# Designing a nanobody against a rhodanese-like domain

How can a binder grip a surface where exposed loop backbone, a greasy methionine and charged side chains lie close together? Covering nonpolar atoms is generally favorable, but covering polar ones costs them their hydrogen bonds to water. This is the problem posed by our target, a rhodanese-like domain-containing protein from Bacteroidota. All structures and binding outcomes here are computed, with no affinity measurement behind them.

Target sequence: MSILKKLFGVKVTDYNQLIKNGAIIIDVRTSGEYNSGHISGSTNVPLDKIKSKIKKIENLKKPVIFCCASGMRSGQATSIAKSRGVDAYNGGDWSGLKRKINN

Starting nanobody (VHH): EVQLQESGGGLVQAGGSLRLSCAASGRTSSIIAMGWFRQAPGKEREFVAEIRVAGGITYYADSVKGRFTISRDNAKNTVYLQMNSLKPEDTAVYYCAANVRSGGLEIYWGQGTQVTVSS

Modelled complex:
């Protein structure tokens, strides 16, 4: 986190640190979108299936980074997961997240 | 920081059409995408459609593809949802949402507008 952002009260999620801490990446796009390109090692759980999988996700006891095409679907998934006590983060669009993780 | 105001909801017969509008105000330059979610009674809020600010790329839930169209008027910071061939299953409160970049990613929500489709 940059010192300037800390001084101005702006929080920046450090996805690399989350990965170091054991975070998993869940892509909430449709299976067709995921099959056309995704972050290697990510798991596809389309948004409409998140609720049925939430207990399994919760039981992983790991931070979870959600991603999608733009961050909208992953934002909703993050909210659902947080309401169930998951340490969840909105990773935004999957290609942008991929770039941040690969450095 | 970002305020969203929906309009255009109402009662419509099955097979009919309705157009929702969502006007964004506040720090709208930080918006990277806008879209619509809906929540039917007793159900979780579900994704309907989104449009990215850059490039105008759109995405739709399978249940609305071919019937709903999302569009954006950049000059007015307004997003629209044209809903055609409406079904009783489309009955819900429709929420406008904006994805905002401000150090991280945040989702801002409107107050919602009721859409009721009678058979």
């Amino acid at each position: 986190m940059s010192i300037l952002k800390k001084l101005f009260g702006v929080k920046v999620t450090d996805y690399n640190q989350l990965i170091k801490n054991g975070a998993i990446i869940i892509d909430v796009r449709t299976s067709g979108e995921y099959n056309s390109g995704h972050i290697s090692g990510s798991t596809n759980v389309p948004l409409d299936k998140i609720k049925s999988k939430i207990k399994k996700i919760e039981n992983l006891k790991k931070p979870v980074i959600f991603c999608c095409a733009s961050g909208m679907r992953s934002g909703q998934a993050t909210s659902i997961a947080k309401s169930r006590g998951v340490d969840a983060y909105n990773g935004g669009d999957w290609s942008g997240l991929k770039r941040k993780i690969n450095n | 920081e970002v305020q969203l105001q929906e309009s255009g909801g109402g009662l419509v017969q099955a097979g009919g059409s309705l157009r929702l509008s969502c006007a964004a105000s506040g720090r709208t330059s930080s918006i990277i995408a806008m879209g619509w979610f809906r929540q039917a009674p007793g159900k979780e809020r579900e994704f309907v459609a989104e449009i990215r600010v850059a490039g105008g790329i759109t995405y739709y839930a399978d249940s609305v593809k071919g019937r709903f169209t999302i569009s954006r008027d950049n000059a007015k910071n307004t997003v629209y949802l044209q809903m055609n061939s409406l079904k009783p299953e489309d009955t819900a409160v429709y929420y406008c949402a904006a994805n905002v970049r401000s150090g991280g990613l945040e989702i801002y929500w409107g107050q919602g507008t009721q859409v009721t489709v009678s058979s």

Numbering runs sequentially along each chain, not by an antibody scheme. The site includes the target's Ala69–Ser70–Gly71 loop and the helical residues Met72, Arg73 and Gln76. Mutations are always in the binder, and each design is built from and compared with the incumbent, the best design so far.

## Design 1

Q: Binder Asn99, in CDR3, hydrogen-bonds to the backbone of target Ser70 and rests against Gly71 and Met72. What does p.Asn99Gln do?

A: Predicted binding is weaker. No reliable pose emerges, but the extra methylene may carry the amide past its backbone partner.

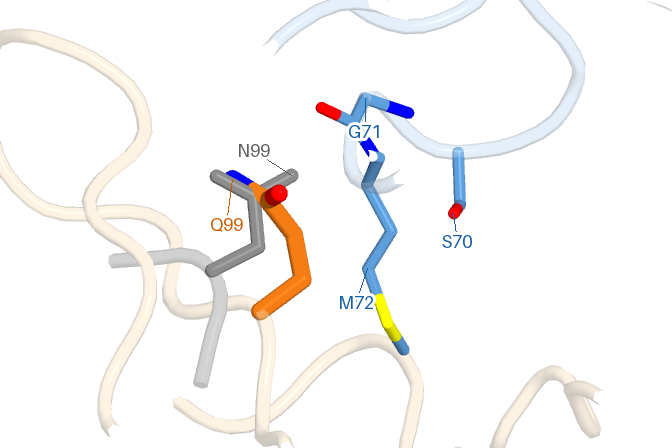
The p.Asn99Gln mutation beside target Ser70, Gly71 and Met72, with the old side chain gray, the new one orange and target residues blue. Each close-up shows one of several predicted models, with close polar atoms joined by dashes; some don't hold up in repeat predictions, and the text doesn't count them.

## Design 2

Q: Binder Glu50, in CDR2, hydrogen-bonds to target Ser70 and lies against Met72. How does p.Glu50Trp fare?

A: It underperforms in silico, and its placement is uncertain. A bulky indole probably cannot reproduce the carboxylate's bond to the serine.

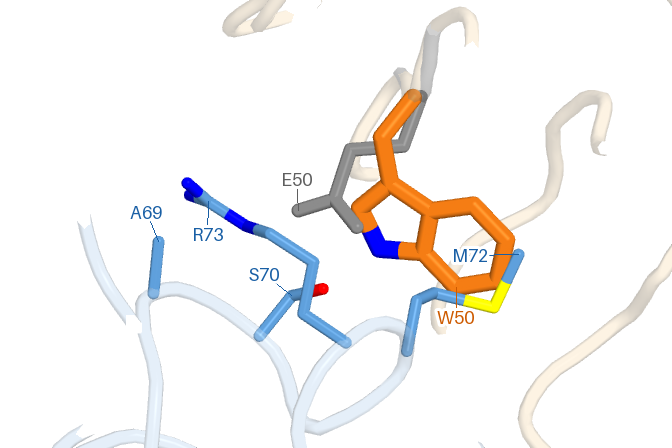
The p.Glu50Trp variant laid onto the earlier pose, near target Ala69, Ser70, Met72 and Arg73.

## Design 3

Q: Binder Gly103, in CDR3, only grazes the target from Val10 to Thr13. What follows from p.Gly103Phe?

A: The design is less likely to bind, by the model. Without a dependable pose, crowding by the rigid ring is only a guess.

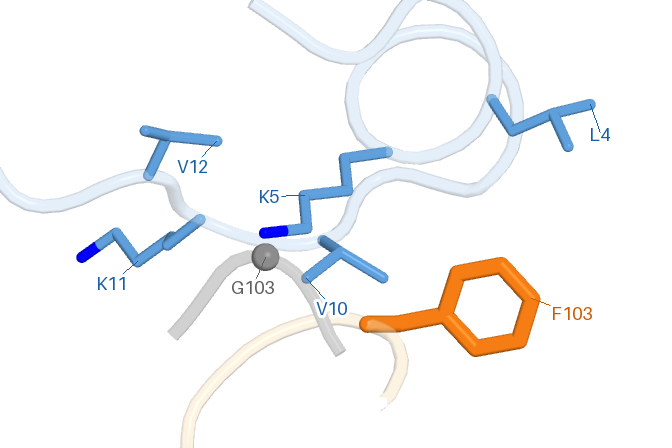
The p.Gly103Phe mutation with target Leu4, Lys5, Val10, Lys11 and Val12.

## Design 4

Q: Binder Tyr59, in CDR2, leans on target Ala69. What is the effect of p.Tyr59Ser?

A: Predicted affinity increases, and this design becomes the incumbent. Ser59 hydrogen-bonds to target Glu33, while binder Glu50 gains a salt bridge with target Arg73. A small polar residue seems to suit this charged patch better than a ring.

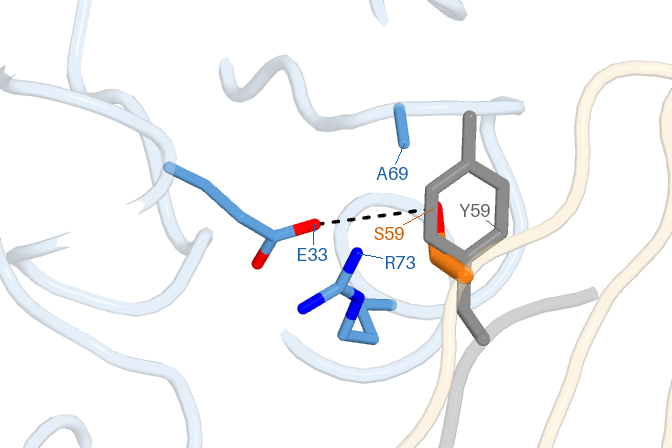
The p.Tyr59Ser mutation with target Glu33, Ala69 and Arg73.

## Design 5

Q: Binder Gly35, in CDR1, brushes target Met72, while Ser102, in CDR3, has no lasting target contact. What do p.Gly35Leu and p.Ser102Lys do together?

A: The pair is predicted to be strongly deleterious. The model cannot place the binder with confidence, and this design alone cannot apportion the blame.

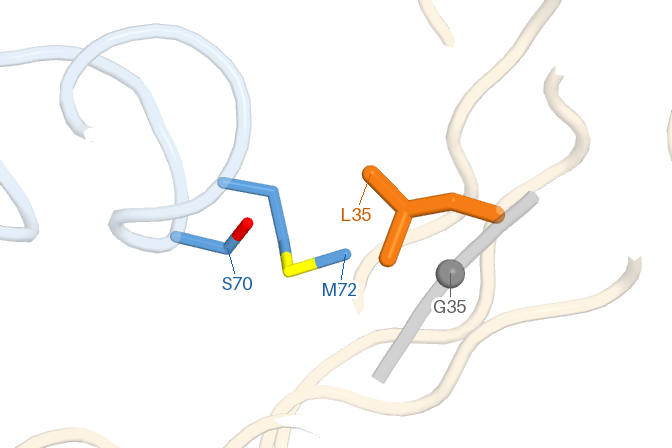
The p.Gly35Leu mutation with target Ser70 and Met72.

## Design 6

Q: Binder Gly103 lightly touches target Val10, Lys11 and Val12. How does p.Gly103Ile compare?

A: It is predicted to be neutral, so the incumbent stays. Ile103 settles against target Val10, but binder Arg52 loses a salt bridge to target Asp93, and binder Leu105 and Ile107 come away from target Asn90 and Gly75, respectively. The gain and the losses plausibly cancel.

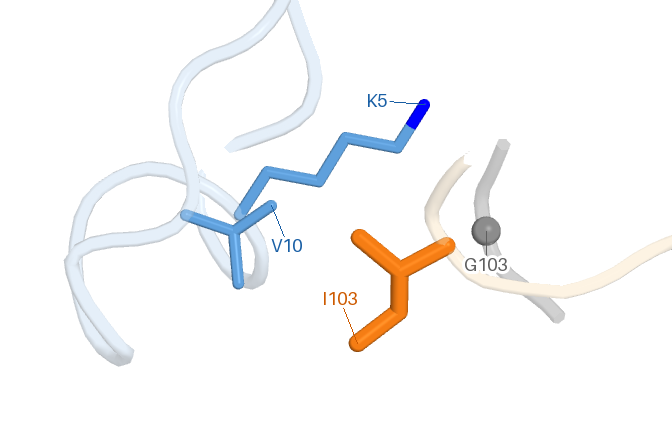
The p.Gly103Ile mutation, with the old binder laid onto the new pose, near target Lys5 and Val10.

## Design 7

Q: Binder Asn99 hydrogen-bonds to the target's Ser70 backbone and contacts Gly71. What happens with p.Asn99Leu?

A: Predicted binding is much stronger, making this the incumbent. Leu99 lies across target Ser70, Gly71 and Met72. Binder Arg52 gains a hydrogen bond to the target's Ala69 backbone, although binder Glu50 loses its salt bridge with target Arg73. Leucine resembles asparagine in shape, so the likely lesson is that nonpolar coverage here is worth more than the amide's hydrogen bond.

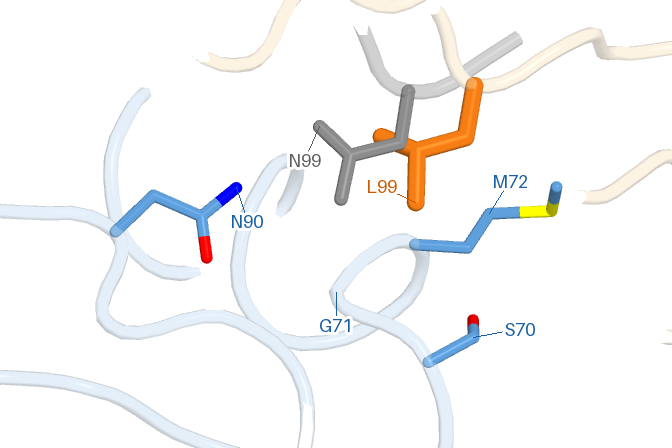
The p.Asn99Leu mutation with target Ser70, Gly71, Met72 and Asn90.

## Design 8

Q: Binder Leu99 covers target Ser70, Gly71 and Met72. What does p.Leu99Phe bring?

A: Predicted affinity decreases sharply. Phe99 covers the same residues, and binder Ser59 even gains hydrogen bonds to target Glu33 and Arg73, so the contacts do not explain the drop. The larger, flatter side chain may simply fit less well.

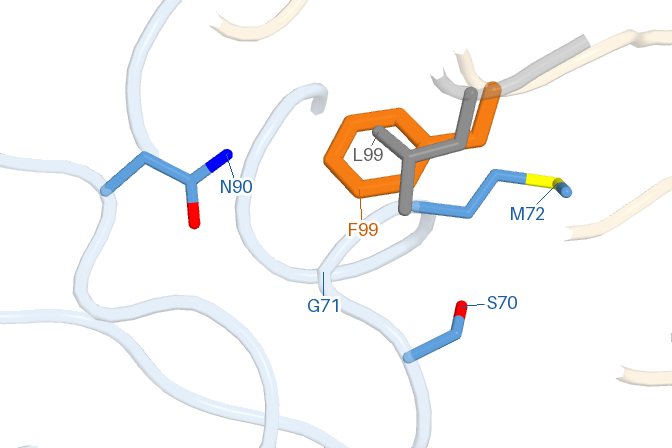
The p.Leu99Phe mutation with target Ser70, Gly71, Met72 and Asn90.

## Design 9

Q: In the incumbent, binder Ser59 only skims target Glu33, Ala69 and Arg73. What comes of p.Ser59Asn?

A: Predicted binding is essentially unchanged, and serine stays. Asn59 skims the same residues. Binder Ala33 gains contact with target Met72, while binder Leu99 loses contact with target Ser70. Either small polar residue appears acceptable.

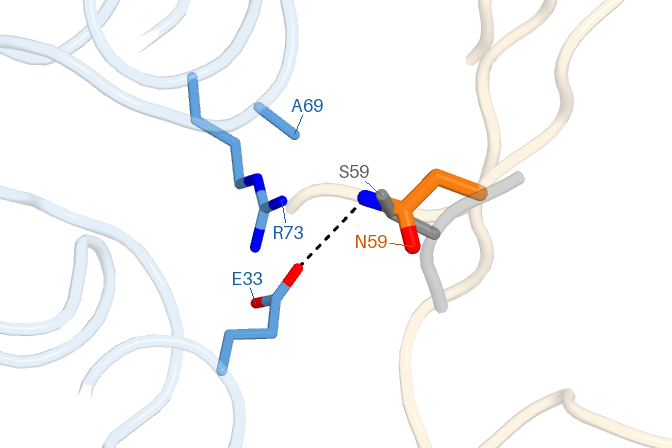
The p.Ser59Asn mutation with target Glu33, Ala69 and Arg73.

## Design 10

Q: Binder Ala33, in CDR1, grazes target Ser70 and Met72, and binder Ala97, in CDR3, grazes Met72. How do p.Ala33Phe and p.Ala97Leu fare together?

A: The design is far less likely to bind, by the model, and has no trustworthy pose. The added bulk may crowd the methionine, but neither mutation is tested alone here.

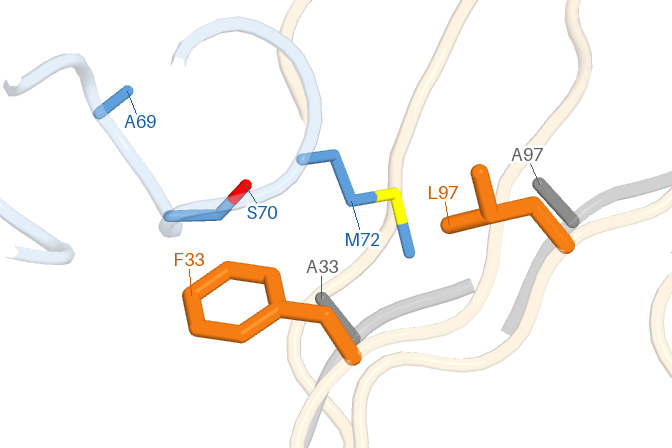
The p.Ala33Phe and p.Ala97Leu mutations with target Ala69, Ser70 and Met72.

## Design 11

Q: Binder Glu50 hydrogen-bonds to target Ser70. What is the result of p.Glu50Val?

A: Predicted binding is much weaker, and the pose is unresolved. Since both valine and tryptophan do worse than glutamate, losing the carboxylate is a likelier cause than size alone.

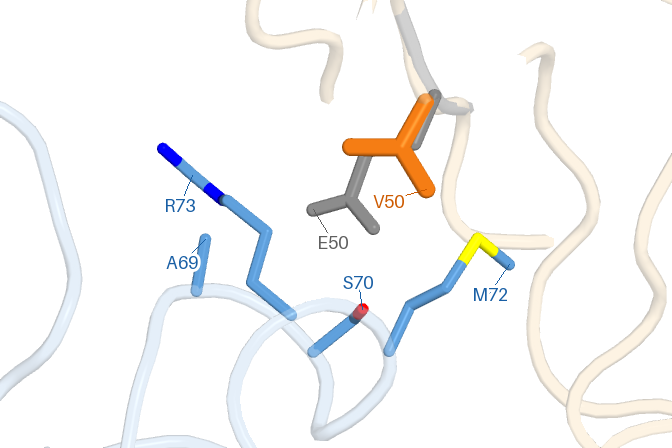
The p.Glu50Val variant laid onto the earlier pose, near target Ala69, Ser70, Met72 and Arg73.

## Design 12

Q: Binder Ala33 makes only glancing contact with target Ser70 and Met72. What does p.Ala33Val do?

A: It underperforms in silico. Val33 presses against both residues, but binder Leu99 loses its contact with target Ser70. Extra bulk at position 33 may compete with the leucine, which would also fit Design 10.

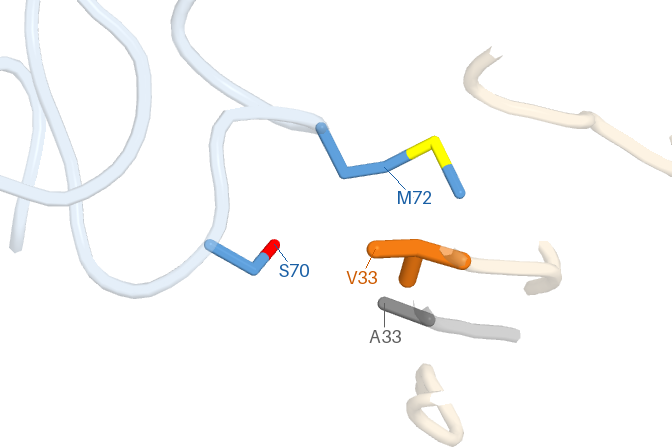
The p.Ala33Val mutation with target Ser70 and Met72.

## Design 13

Q: Binder Arg52, in CDR2, hydrogen-bonds to the target's Ala69 backbone and rests on Ser70, while binder Ala97 brushes target Met72. What follows from p.Arg52Lys with p.Ala97Leu?

A: The pair is predicted to be beneficial, and both mutations enter the incumbent. Lys52 keeps those arginine contacts, and Leu97 sits against target Met72, which binder Leu99 now leaves. Binder Phe37, in the framework, gains contact with target Leu47.

Neither mutation can be credited separately. Still, Leu97 is tolerated here, which casts suspicion on Phe33 in Design 10, or on that particular combination.

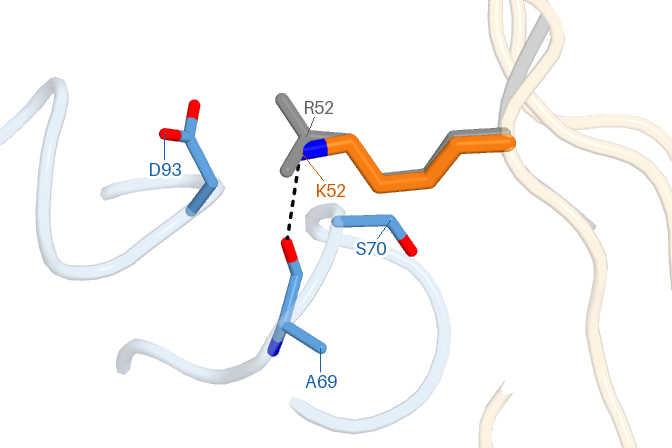
The p.Arg52Lys mutation with target Ala69, Ser70 and Asp93.

## Design 14

Q: Binder Lys52 hydrogen-bonds to the target's Ala69 backbone and lies along Ser70. How does p.Lys52Ala compare?

A: Predicted affinity decreases steeply, with no credible pose. Alanine has neither the reach nor the donor group of lysine and arginine, so it probably gives up an anchor on the target loop.

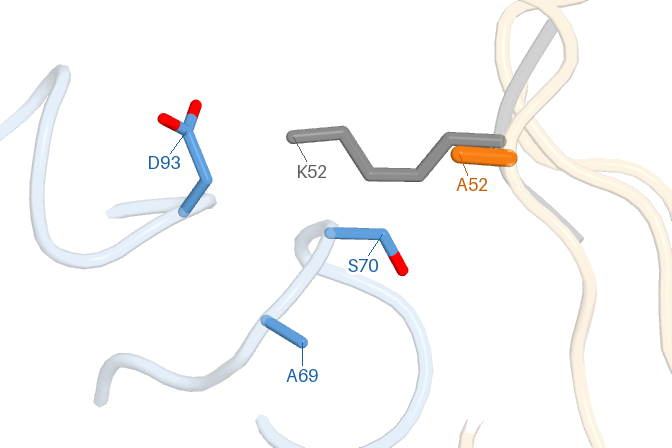
The p.Lys52Ala mutation with target Ala69, Ser70 and Asp93.

## Design 15

Q: Binder Ile107, in CDR3, sits against target Met72 and Gly75. What is the effect of p.Ile107Ser?

A: It outperforms in silico and becomes the incumbent. Ser107 merely brushes target Gln76, but binder Glu50 and Leu99 both regain contact with target Met72. Trimming this side chain may let the others close around the methionine.

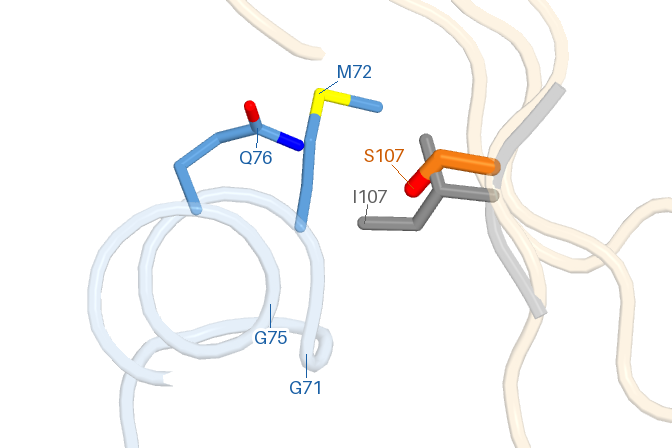
The p.Ile107Ser mutation with target Gly71, Met72, Gly75 and Gln76.

## Design 16

Q: Binder Gly35 lies just within reach of target Met72. What does p.Gly35Leu do by itself?

A: It is predicted to be strongly deleterious, and the binder's placement is unreliable. Leucine may fill space that the methionine needs. This mutation could account for Design 5, leaving the effect of p.Ser102Lys unknown.

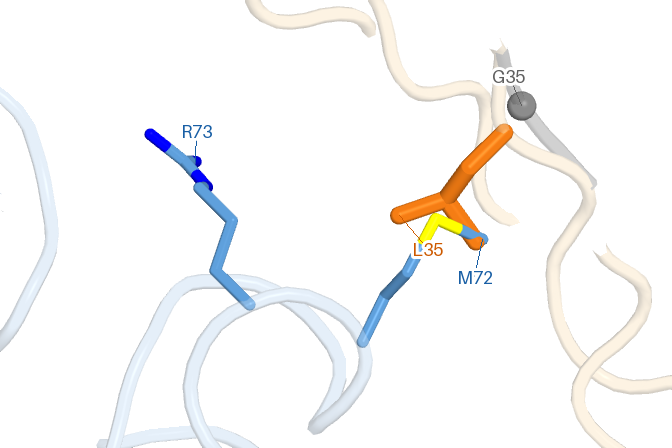
The p.Gly35Leu variant laid onto the earlier pose, near target Met72 and Arg73.

## Design 17

Q: Binder Leu99 spans target Ser70, Gly71 and Met72. What happens with p.Leu99Asn, which restores the starting residue?

A: Predicted binding is far weaker. Asn99 recovers its hydrogen bond to the target's Ser70 backbone and touches Met72, but covers less of the loop. As in Design 7, a compact nonpolar side chain seems to matter more than that bond.

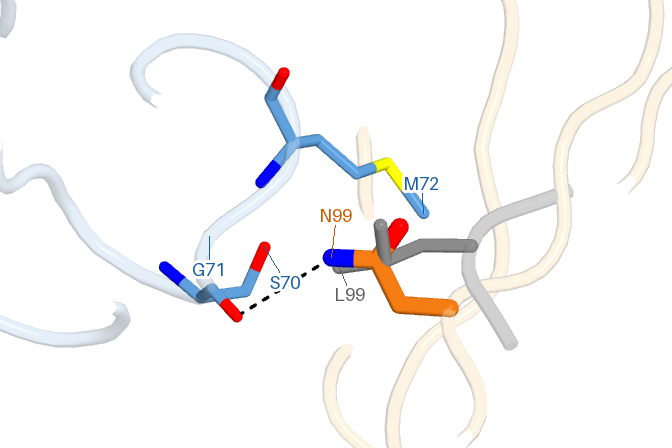
The p.Leu99Asn mutation with target Ser70, Gly71 and Met72.

## Design 18

Q: Binder Ser59 now hydrogen-bonds to target Glu33 and Arg73, while binder Leu105, in CDR3, skims target Gly71, Asn90 and Gly92. How do p.Ser59Thr and p.Leu105Phe fare together?

A: The design is less likely to bind, by the model. Phe105 lies against target Asn90, Gly91 and Gly92, but Thr59 only grazes Glu33, Ala69 and Arg73. Binder Glu50 loses its salt bridge with target Arg73, and binder Trp109 leaves target Gln76. These losses may outweigh the ring's new contacts, though neither mutation is isolated.

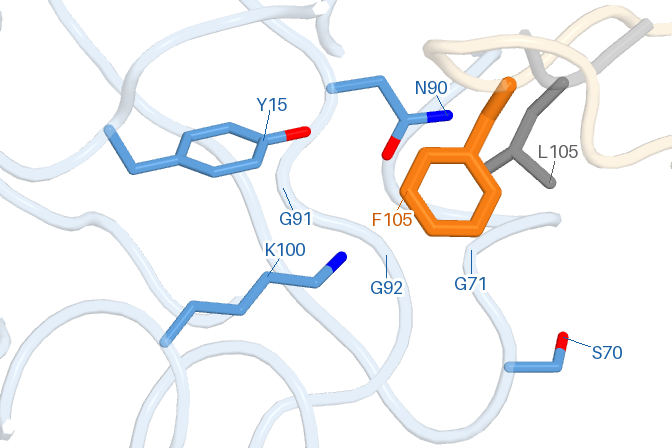
The p.Leu105Phe mutation with target Tyr15, Ser70, Gly71, Asn90, Gly91, Gly92 and Lys100.

## The resulting nanobody

Design 15 is the best overall, carrying p.Arg52Lys, p.Tyr59Ser, p.Ala97Leu, p.Asn99Leu and p.Ile107Ser. Its predicted binding is much stronger than that of the starting nanobody, and its interface is modelled with confidence.

Final sequence: EVQLQESGGGLVQAGGSLRLSCAASGRTSSIIAMGWFRQAPGKEREFVAEIKVAGGITSYADSVKGRFTISRDNAKNTVYLQMNSLKPEDTAVYYCLALVRSGGLESYWGQGTQVTVSS

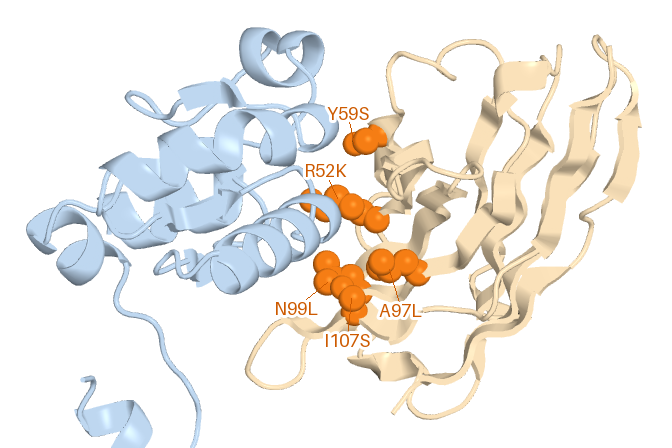
The whole final complex, with the target pale blue, the binder pale orange and side chains that differ from the start as orange spheres.

## What this target wants

The predictions favor a close but uncrowded nonpolar surround for target Met72, supplied by binder Phe37, Leu97 and Leu99. Leucine at 99 has the clearest support, beating both asparagine and phenylalanine. Small residues are favored nearby: alanine at 33, glycine at 35 and serine at 107.

For the target's polar groups, the predictions favor glutamate at binder position 50, serving Ser70 and Arg73, and a long hydrogen-bond donor at 52, reaching the Ala69 backbone. Position 59 does best with a small polar residue, serine or asparagine, facing target Glu33 and Arg73.

The binder's framework completes the modelled interface, with Glu44 salt-bridged to target Lys51, Phe47 against Arg73 and Trp109 against Gln76. Binder Arg101 remains close to the like-charged target Lys100, a possible repulsion that goes untested.

The predictions disfavor added bulk at binder positions 33 and 35, glutamine at 99, phenylalanine at 103, and removing the polar groups at 50 or 52. A new contact appears worthwhile only when it costs the rest of the interface less than it adds.